Designing a minibinder against a YqcC-like protein

The target is a YqcC-like domain-containing protein from Gammaproteobacteria. Its site combines a largely hydrophobic helical surface with two flanking loops. All structures and binding outcomes described here are computed predictions, not measurements.

Target sequence: MVAVLISQPVPTMTSPQNSQALAQAADCVLAVEQAMRDGGLWHTDVPTPAAMASRTPFCADTLAFTEWLQFIFVPRMRELIETGGPLPSASGIAVMAEAKLTGNSSAENLVIEVLAAFDRLVEREAG

Starting binder, 89 residues: MSSSSAERERRRYIIKEIIKFYAAEIGMFKGDPEDAFYYMVDEDFIEELFSSEDPEAYLERVRHDPGYSEDAREYARQFLILVKFIFER

In silico complex, binder last:
Amino acid sequence: MVAVLISQPVPTMTSPQNSQALAQAADCVLAVEQAMRDGGLWHTDVPTPAAMASRTPFCADTLAFTEWLQFIFVPRMRELIETGGPLPSASGIAVMAEAKLTGNSSAENLVIEVLAAFDRLVEREAG
Amino acid sequence: MSSSSAERERRRYIIKEIIKFYAAEIGMFKGDPEDAFYYMVDEDFIEELFSSEDPEAYLERVRHDPGYSEDAREYARQFLILVKFIFER
């Protein structure tokens, strides 16, 4: 992969204010949590510190995808948003969500849809 | 003409997109964002993986080949766990 970061176009377009992008990201993160809570995907048990410290991508050896969303993605994104960024330089979380959530319930479909919007937001702001 | 060819290409695409995201975002979730992509990425490993027609077979080969560095073999092990996670419910 030659230059994942370089594949982004030269920043010639007028970006929204950083605060507007952060507000949109916050809306996505809140919508993910709300959809998960409403759909019974939000876990009551906290994973062990060892499970949370996995070096495997997405903690794939120790966490379910919904645990990764709830205990890694959501808190880290909240922290980034609260400290003023920066947002990630790329995002492909929706592809993982489509692979893991099957889309058999309205809650799973909503999570996939919101994560796709998050991916598009991140890609737009990086360019 | 079998659906297995289309399924192989779909698996290849999904694996590549998820690894691309992970390589780009490791610093956001694991440490210093300036080091994330380059710290976790062996350029030859990533390039060979992305050009591979069978990413799983490539990862298994790297994992067992002492001609690769210890880090590269560990990355292959981790990505094989991720590939199983993606496609096994």

The target's loops run from Ser54 to about Ala64 and from Pro88 to Gly92, while its helices supply residues such as Trp68, Phe73, Val95 and Met96. The starting binder meets them mainly with its first and fifth helices. Every mutation is in the binder, and each design is compared with the template, meaning the best design so far.

Should I expect G27E+M28I to leave binding to the target intact, or change it? Change it, for the better, in the prediction, and this design becomes the template. In the first helix, Ile28 keeps methionine's packing against the target's Leu80 and Pro88, gives up Met77, and adds a backbone hydrogen bond to Arg76. Glu27 grazes the target's Gln8, Pro9 and Arg76, where glycine had no lasting contact. A compact hydrophobic side chain and an acid near arginine are both plausible benefits, but their effects cannot be separated.

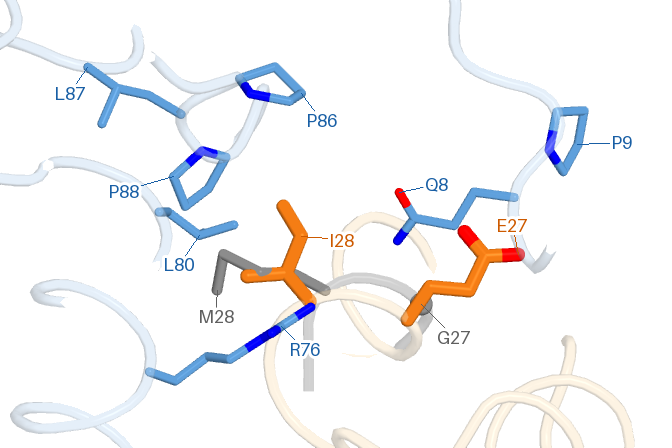
M28I and G27E near target Gln8, Pro9, Arg76, Leu80 and Pro88, with old side chains gray, new ones orange and target residues blue. Throughout, dashed lines are the polar contacts of just the one model drawn; the text follows the consensus of the predictions, so the two can differ.

Before I put F21G+F29Q+I86L on the order sheet, tell me: does it hurt binding? Yes, predicted binding suffers. In the first helix, Phe21 lies against the target's Phe58 and Ala90 through Ile93, whereas glycine only brushes Ser91 and Gly92. Position 29 trades the target's Trp68, Phe73 and Met77 for Ile72, perhaps because polar glutamine suits that greasy patch poorly. Leu86, in the fifth helix, keeps target Met96 and adds Ala99. The whole binder shifts, and its Ile18 and Ile28 lose some packing.

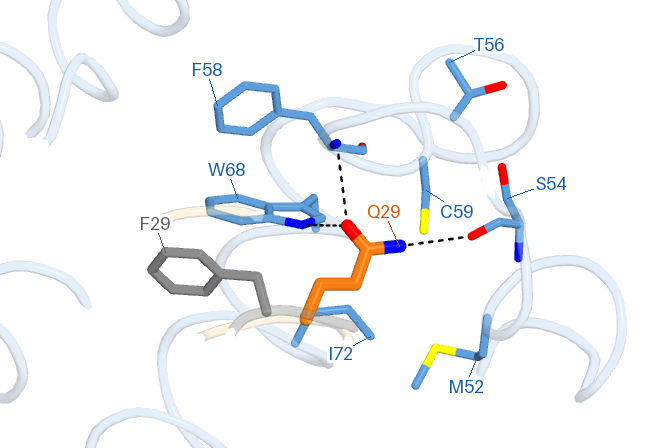
F29Q with target Phe58, Trp68 and Ile72.

Suppose I28T+Q78Y were present. Would this become a poorer binder? Yes, a poorer one, as modelled. Thr28 keeps the target's Arg76 and Pro88 but loses Leu80, as might follow from its smaller hydrophobic surface. In the fifth helix, Tyr78 adds target Arg55 to glutamine's contact with Thr56. Binder Glu25 gains contacts, but binder Tyr39 loses its hydrogen bond to target Arg55, and binder Phe79 leaves target Pro57.

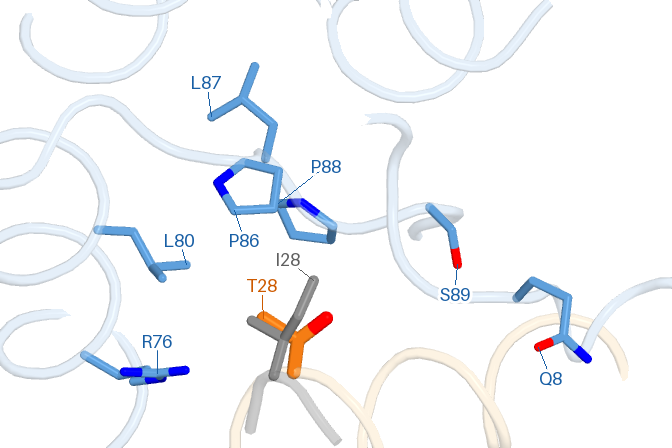
I28T with target Arg76, Leu80 and Pro88.

Should I expect I14P+E25T to leave binding intact, or change it? Change it, much for the worse: the prediction finds no reliable placement for the binder. In the template, Ile14 rests on target Val95, and Glu25 hydrogen bonds to the target's Ser89 and Ala90. Proline lacks the backbone hydrogen that a helix needs and may distort the first helix, though its effect is not isolated.

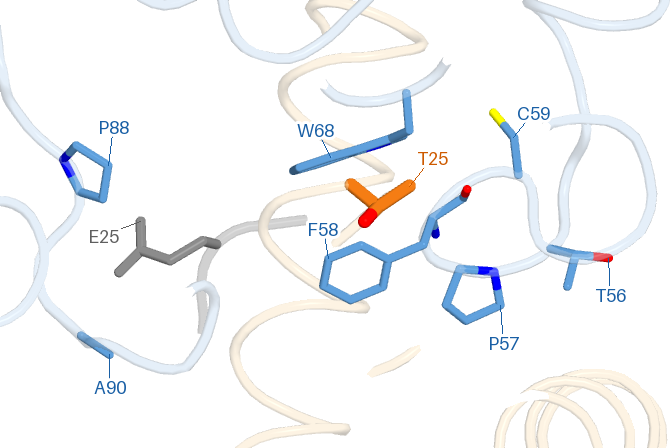
E25T, laid onto the template's pose, with target Phe58, Trp68, Pro88 and Ala90.

Before I order E25R+L82V, does it hurt binding? Yes, predicted binding suffers badly, with no dependable bound arrangement. Arginine puts a long, positive side chain where glutamate accepted hydrogen bonds from the target's Ser89 and Ala90. Valine shortens a fifth-helix leucine that reached the target's Pro57 and Phe58, and it favors helices less. Either change could be responsible.

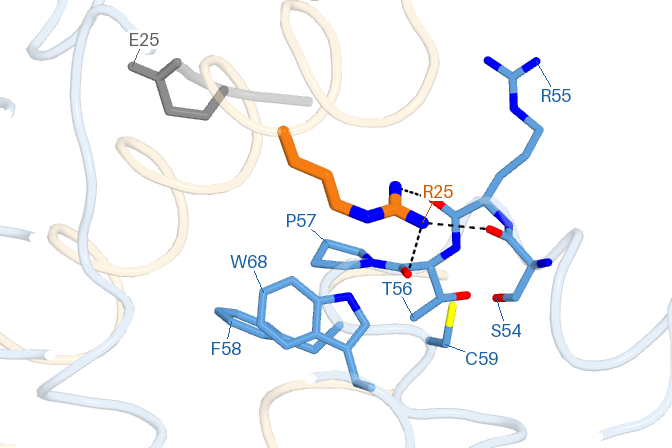
E25R with target Ser54 through Cys59 and Trp68.

Suppose I28Y+I86D were present. Would the binder be poorer? Yes, far poorer in the prediction, which cannot settle on a complex. Tyrosine may be too bulky for the place Ile28 occupies beside the target's Leu80 and Pro88. Aspartate brings a charge to where Ile86 touched target Met96, and burying it there would probably be costly.

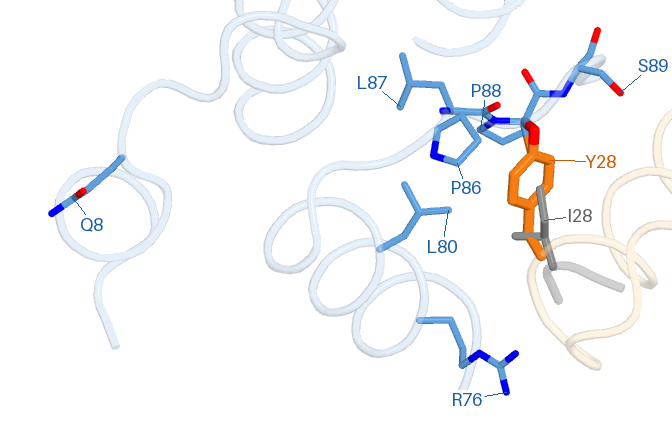
I28Y with target Arg76, Leu80 and Pro88.

Should I expect E17L+Y39V+Q78M to change binding? Yes, for the worse, as computed. In the first helix, Glu17 rested on target Val95, while leucine only skims Val95 and Gly92. In the second helix, Tyr39 hydrogen bonded to the target's backbone at Arg55 and Thr56, while valine makes no lasting contact. Position 78 moves from target Thr56 to Arg55. Added hydrophobicity seems to buy little without closer packing.

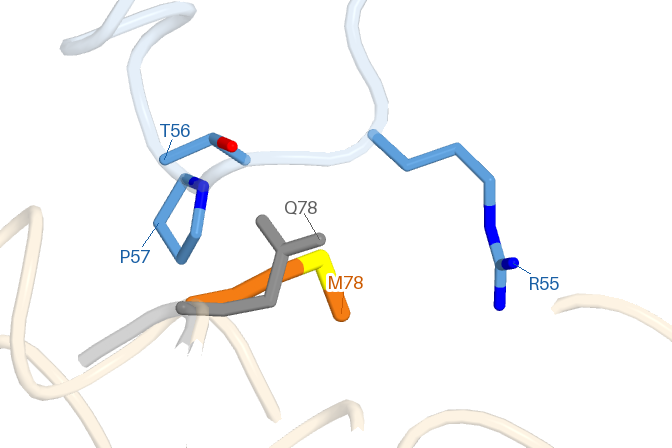
Q78M with target Arg55, Thr56 and Pro57.

Before P33N+Q78Y goes on the order sheet, does it hurt binding? Yes, binding is predicted to suffer. Position 33, in the second helix, has no steady hold on the target as either residue. Tyr78 spreads over the target's Arg55, Thr56 and Pro57, but binder Tyr39 loses target Arg55, and binder Ile18 loses target Phe58. Both designs with Q78Y lose the same Tyr39 hydrogen bond, suggesting that the tyrosines compete for this loop.

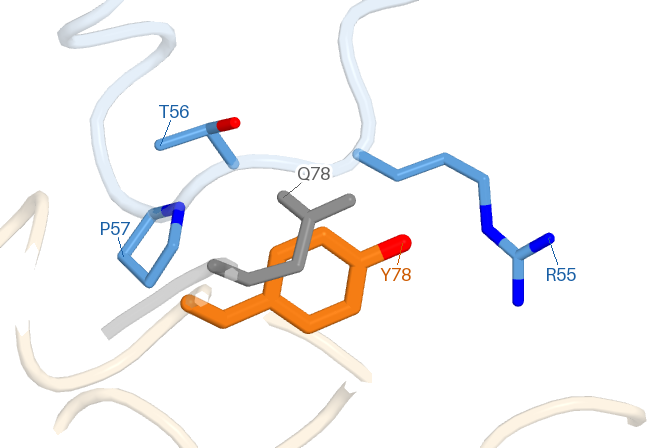
Q78Y with target Arg55, Thr56 and Pro57.

Suppose F21W+Y22E+Q78F were present. Would this be a poorer binder? Yes, a poorer one, by prediction. The larger ring of Trp21 gains the target's Trp68 and Phe73 while leaving Ala90. Glu22 still meets target Pro57, and Phe78 still meets target Thr56. Elsewhere, the binder's Tyr39, Phe79 and Glu88 lose interactions with the target's Arg55, Pro57 and Lys100, respectively, which may outweigh the added aromatic packing.

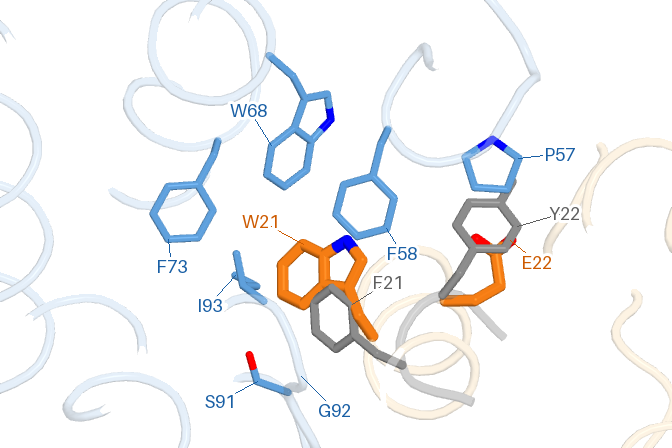
F21W and Y22E with target Pro57, Phe58, Trp68, Phe73 and Ile93.

Should I expect I28S+Y39D to leave binding intact, or change it? Change it, greatly for the worse, and the modelled binder has no trustworthy position. Serine offers little to replace isoleucine against the target's Leu80 and Pro88. Aspartate might seem a partner for target Arg55, but it lacks the reach and ring of Tyr39. Lost packing at position 28 is a reasonable, unproven explanation.

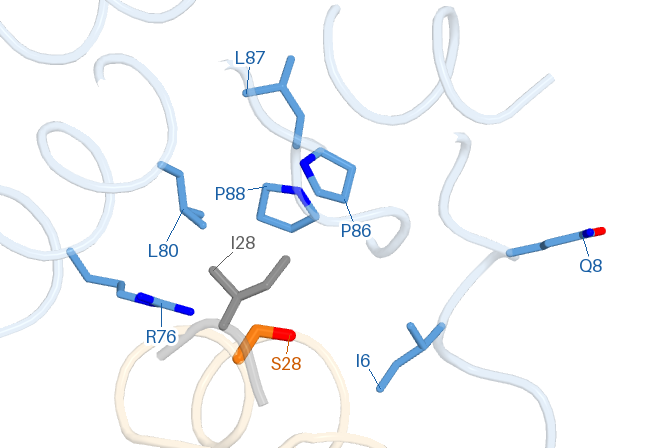
I28S with target Arg76, Leu80 and Pro88.

Before I put F21G+E25T+Y39F on the order sheet, does it hurt binding? No, it is actually predicted to help, and this design becomes the template. Gly21 gives up the ring's broad packing and only brushes the target's Ser91 and Gly92. Thr25 loses the hydrogen bonds to target Ser89 and Ala90, Phe39 loses those to target Arg55 and Thr56, and neither keeps a steady contact. Binder Ala24 now rests on target Ala90. Smaller side chains may let the first helix sit closer, but the contacts do not really explain the gain. F21G and E25T each appeared earlier in a losing design, so the accompanying mutations matter.

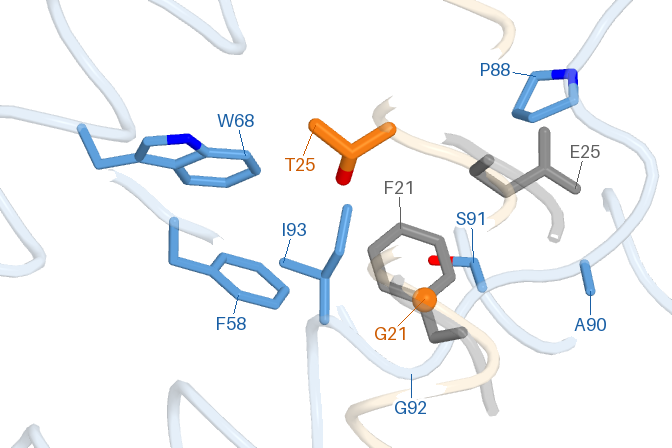
F21G and E25T with target Phe58, Pro88, Ala90, Ser91 and Gly92.

Suppose A24V+F29H+R89L were present. Would the binder become poorer? Yes, much poorer as computed, with no convincing way to dock. Valine may crowd the spot where Ala24 meets target Ala90. Histidine is more polar than Phe29, which lies against the target's Trp68, Ile72 and Arg76. At the binder's tail, leucine replaces an arginine that touched target Thr102. Any of these could contribute.

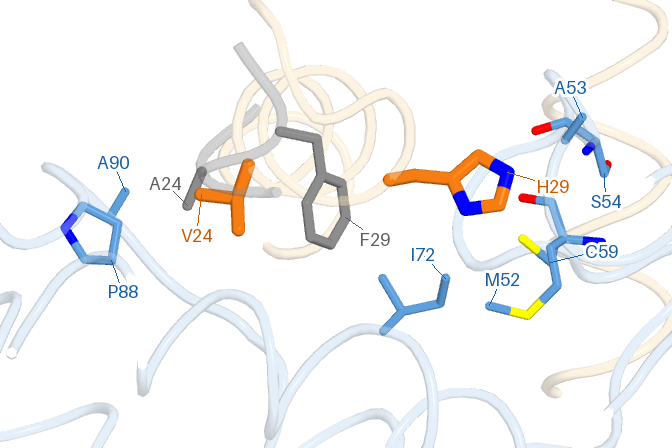
F29H and A24V, laid onto the template's pose, with target Ile72, Pro88 and Ala90.

Should I expect E27M+Q78N+F85A to change binding? Yes, sharply for the worse, and the predicted complex becomes uncertain. In the template, Glu27 has no steady target partner and Gln78 only skims the target's Arg55 through Pro57. Phe85, in the fifth helix, nestles among the target's Ala60, Phe65, Met96 and Lys100, so removing its ring is the likeliest cause.

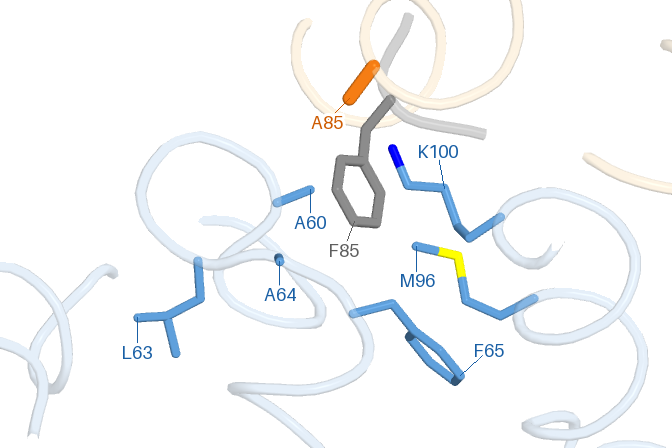
F85A with target Ala60, Phe65, Met96 and Lys100.

Before I order T25E+E27G, tell me: does it hurt binding? Yes, expected binding suffers greatly, and no clear placement emerges. Both mutations restore starting residues, and neither Thr25 nor Glu27 steadily touches the target in the template, so contacts offer no explanation. With Gly21 already present, another glycine might loosen the first helix, or Glu25 might no longer fit.

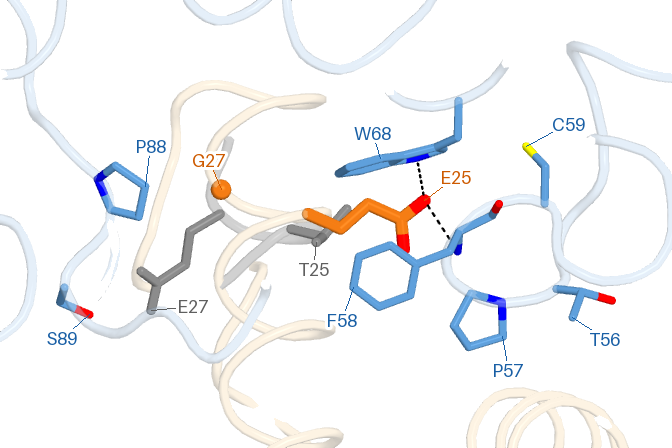
T25E and E27G with target Phe58, Trp68, Pro88 and Ser89.

Suppose F29Y+Y38E were present. Would this be a poorer binder? Yes, a far poorer one, in the model. Tyr29 keeps the target's Trp68 but exchanges Ile72 and Arg76 for Ile93. In the second helix, Glu38 loses tyrosine's light touch on target Arg55. The added hydroxyl at position 29 may be unwelcome in a hydrophobic pocket, which would fit the glutamine and histidine designs too, although Y38E could share the blame.

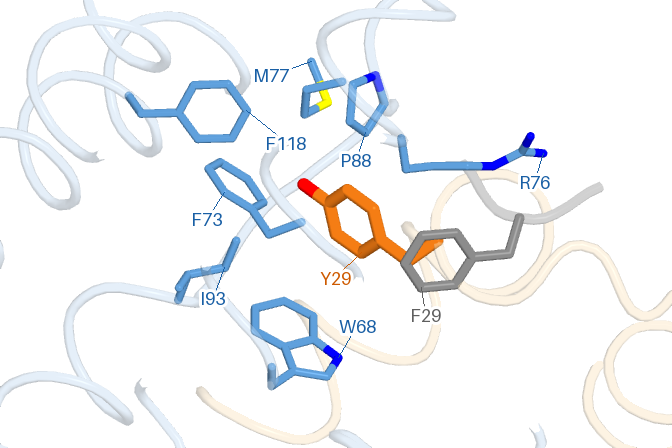
F29Y with target Trp68, Phe73, Arg76, Met77 and Ile93.

Should I expect A23I+D35E to leave binding intact, or change it? Change it, much for the better, by prediction, and this design becomes the template. Position 23, in the first helix, has no steady target contact before or after. In the second helix, Glu35 loses the salt bridge that aspartate made with target Arg55. Binder Ile81 also leaves target Ala60, and binder Arg89 leaves target Thr102. These contacts do not account for the gain. Glutamate favors helices more than aspartate does, and isoleucine could add internal packing, so a steadier binder fold is one possibility.

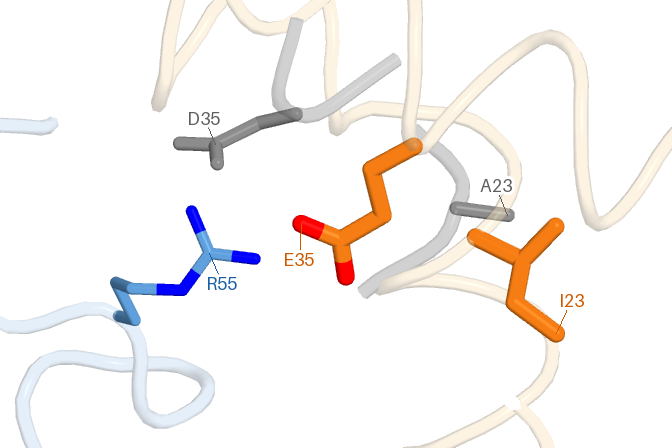
D35E and A23I with target Arg55.

Before F85A+I86L goes on the order sheet, does it hurt binding? Yes, modelled binding suffers severely. Ala85 keeps target Ala60 and the backbone hydrogen bond to Lys100, but loses the ring's packing on the target's Phe65, Met96 and Lys100. Leu86 touches target Met96 as isoleucine did. Binder Glu88 loses its bond to target Lys100, and new hydrogen bonding between binder Gln78 and target Thr56 apparently cannot make up for the vacated pocket.

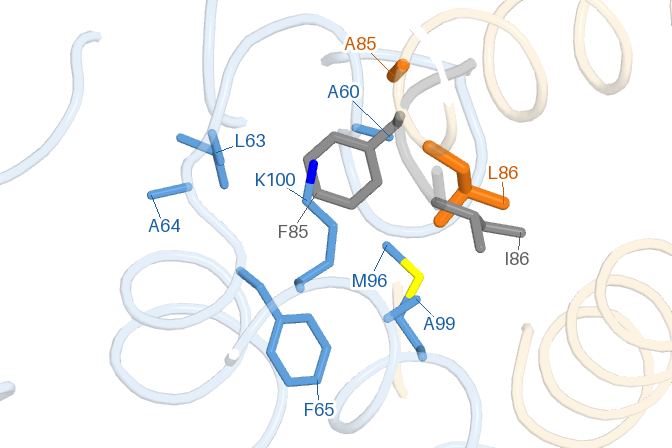
F85A and I86L with target Ala60, Phe65, Met96, Ala99 and Lys100.

Suppose Q78N+F85A were present. Would the binder become poorer? Yes, it is predicted to be far poorer. Asn78, like glutamine, only grazes the target's Arg55 loop, while Ala85 retains just target Ala60. Binder Glu74 gains a salt bridge with target Arg55, but the binder's Lys30 and Glu88 lose their hydrogen bonds to the target. Every design containing F85A fares much worse, which points to the ring even though that mutation never appears alone.

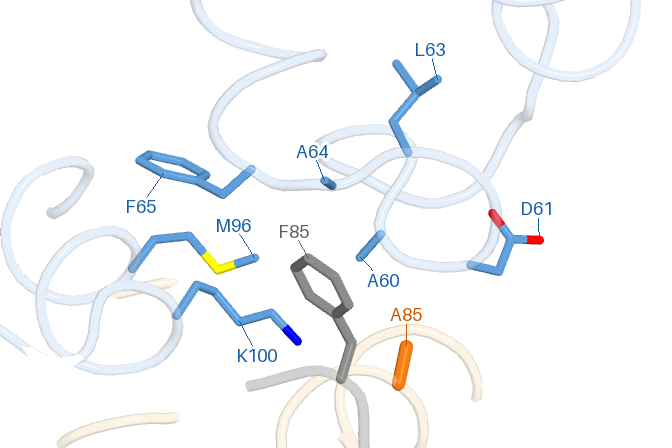
F85A with target Ala60, Asp61, Phe65, Met96 and Lys100.

The best design overall carries F21G+A23I+E25T+G27E+M28I+D35E+Y39F. It is predicted to bind far better than the starting binder, and its interface is modelled with confidence.

Final sequence: MSSSSAERERRRYIIKEIIKGYIATIEIFKGDPEEAFYFMVDEDFIEELFSSEDPEAYLERVRHDPGYSEDAREYARQFLILVKFIFER

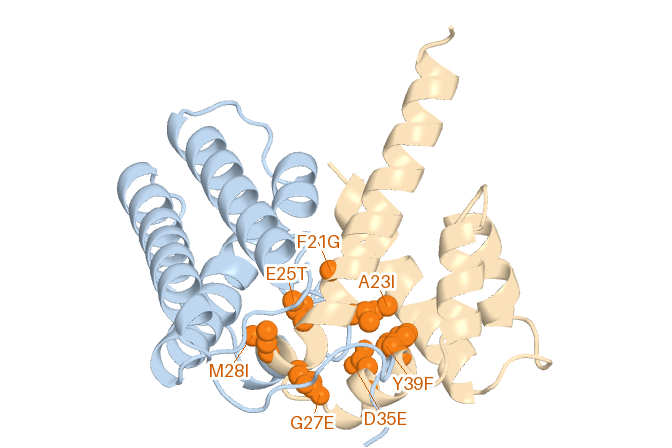
The whole final complex, with the target pale blue, the binder pale orange and side chains that differ from the start as orange spheres.

What does this target want from a binder? The predictions favor hydrophobic anchors on two helices. On the first, Phe29 sits among the target's Trp68, Ile72, Phe73, Arg76, Met77 and Ile93, while Ile28 covers target Leu80 and Pro88 and bonds through its backbone to Arg76. Binder Ile14 and Ile18 meet the surface around target Val95, and binder Tyr22 rests on target Pro57. Facing the target's Pro88 to Gly92 loop, the favored combination is small: Gly21, Ala24 and Thr25.

On the fifth helix, the predictions favor an aromatic ring at position 85 against the target's Phe65, Met96 and Lys100, supported by the binder's hydrophobic Phe79, Ile81, Leu82 and Ile86. Polar contacts complete the interface, with binder Lys30 and Asp32 engaging target Arg55 and the backbone of binder Glu88 bonding to target Lys100. The binder's Ile23 and Glu35 are favored as a pair despite having no steady target contact.

The predictions argue against alanine at binder position 85, more polar residues at 29, polar or bulky ones at 28, proline at 14 and aspartate at 86, and no design that replaces Gln78 improves. Because these mutations all come in combinations, each warning is an inference, best supported where different designs agree, as at positions 28, 29 and 85.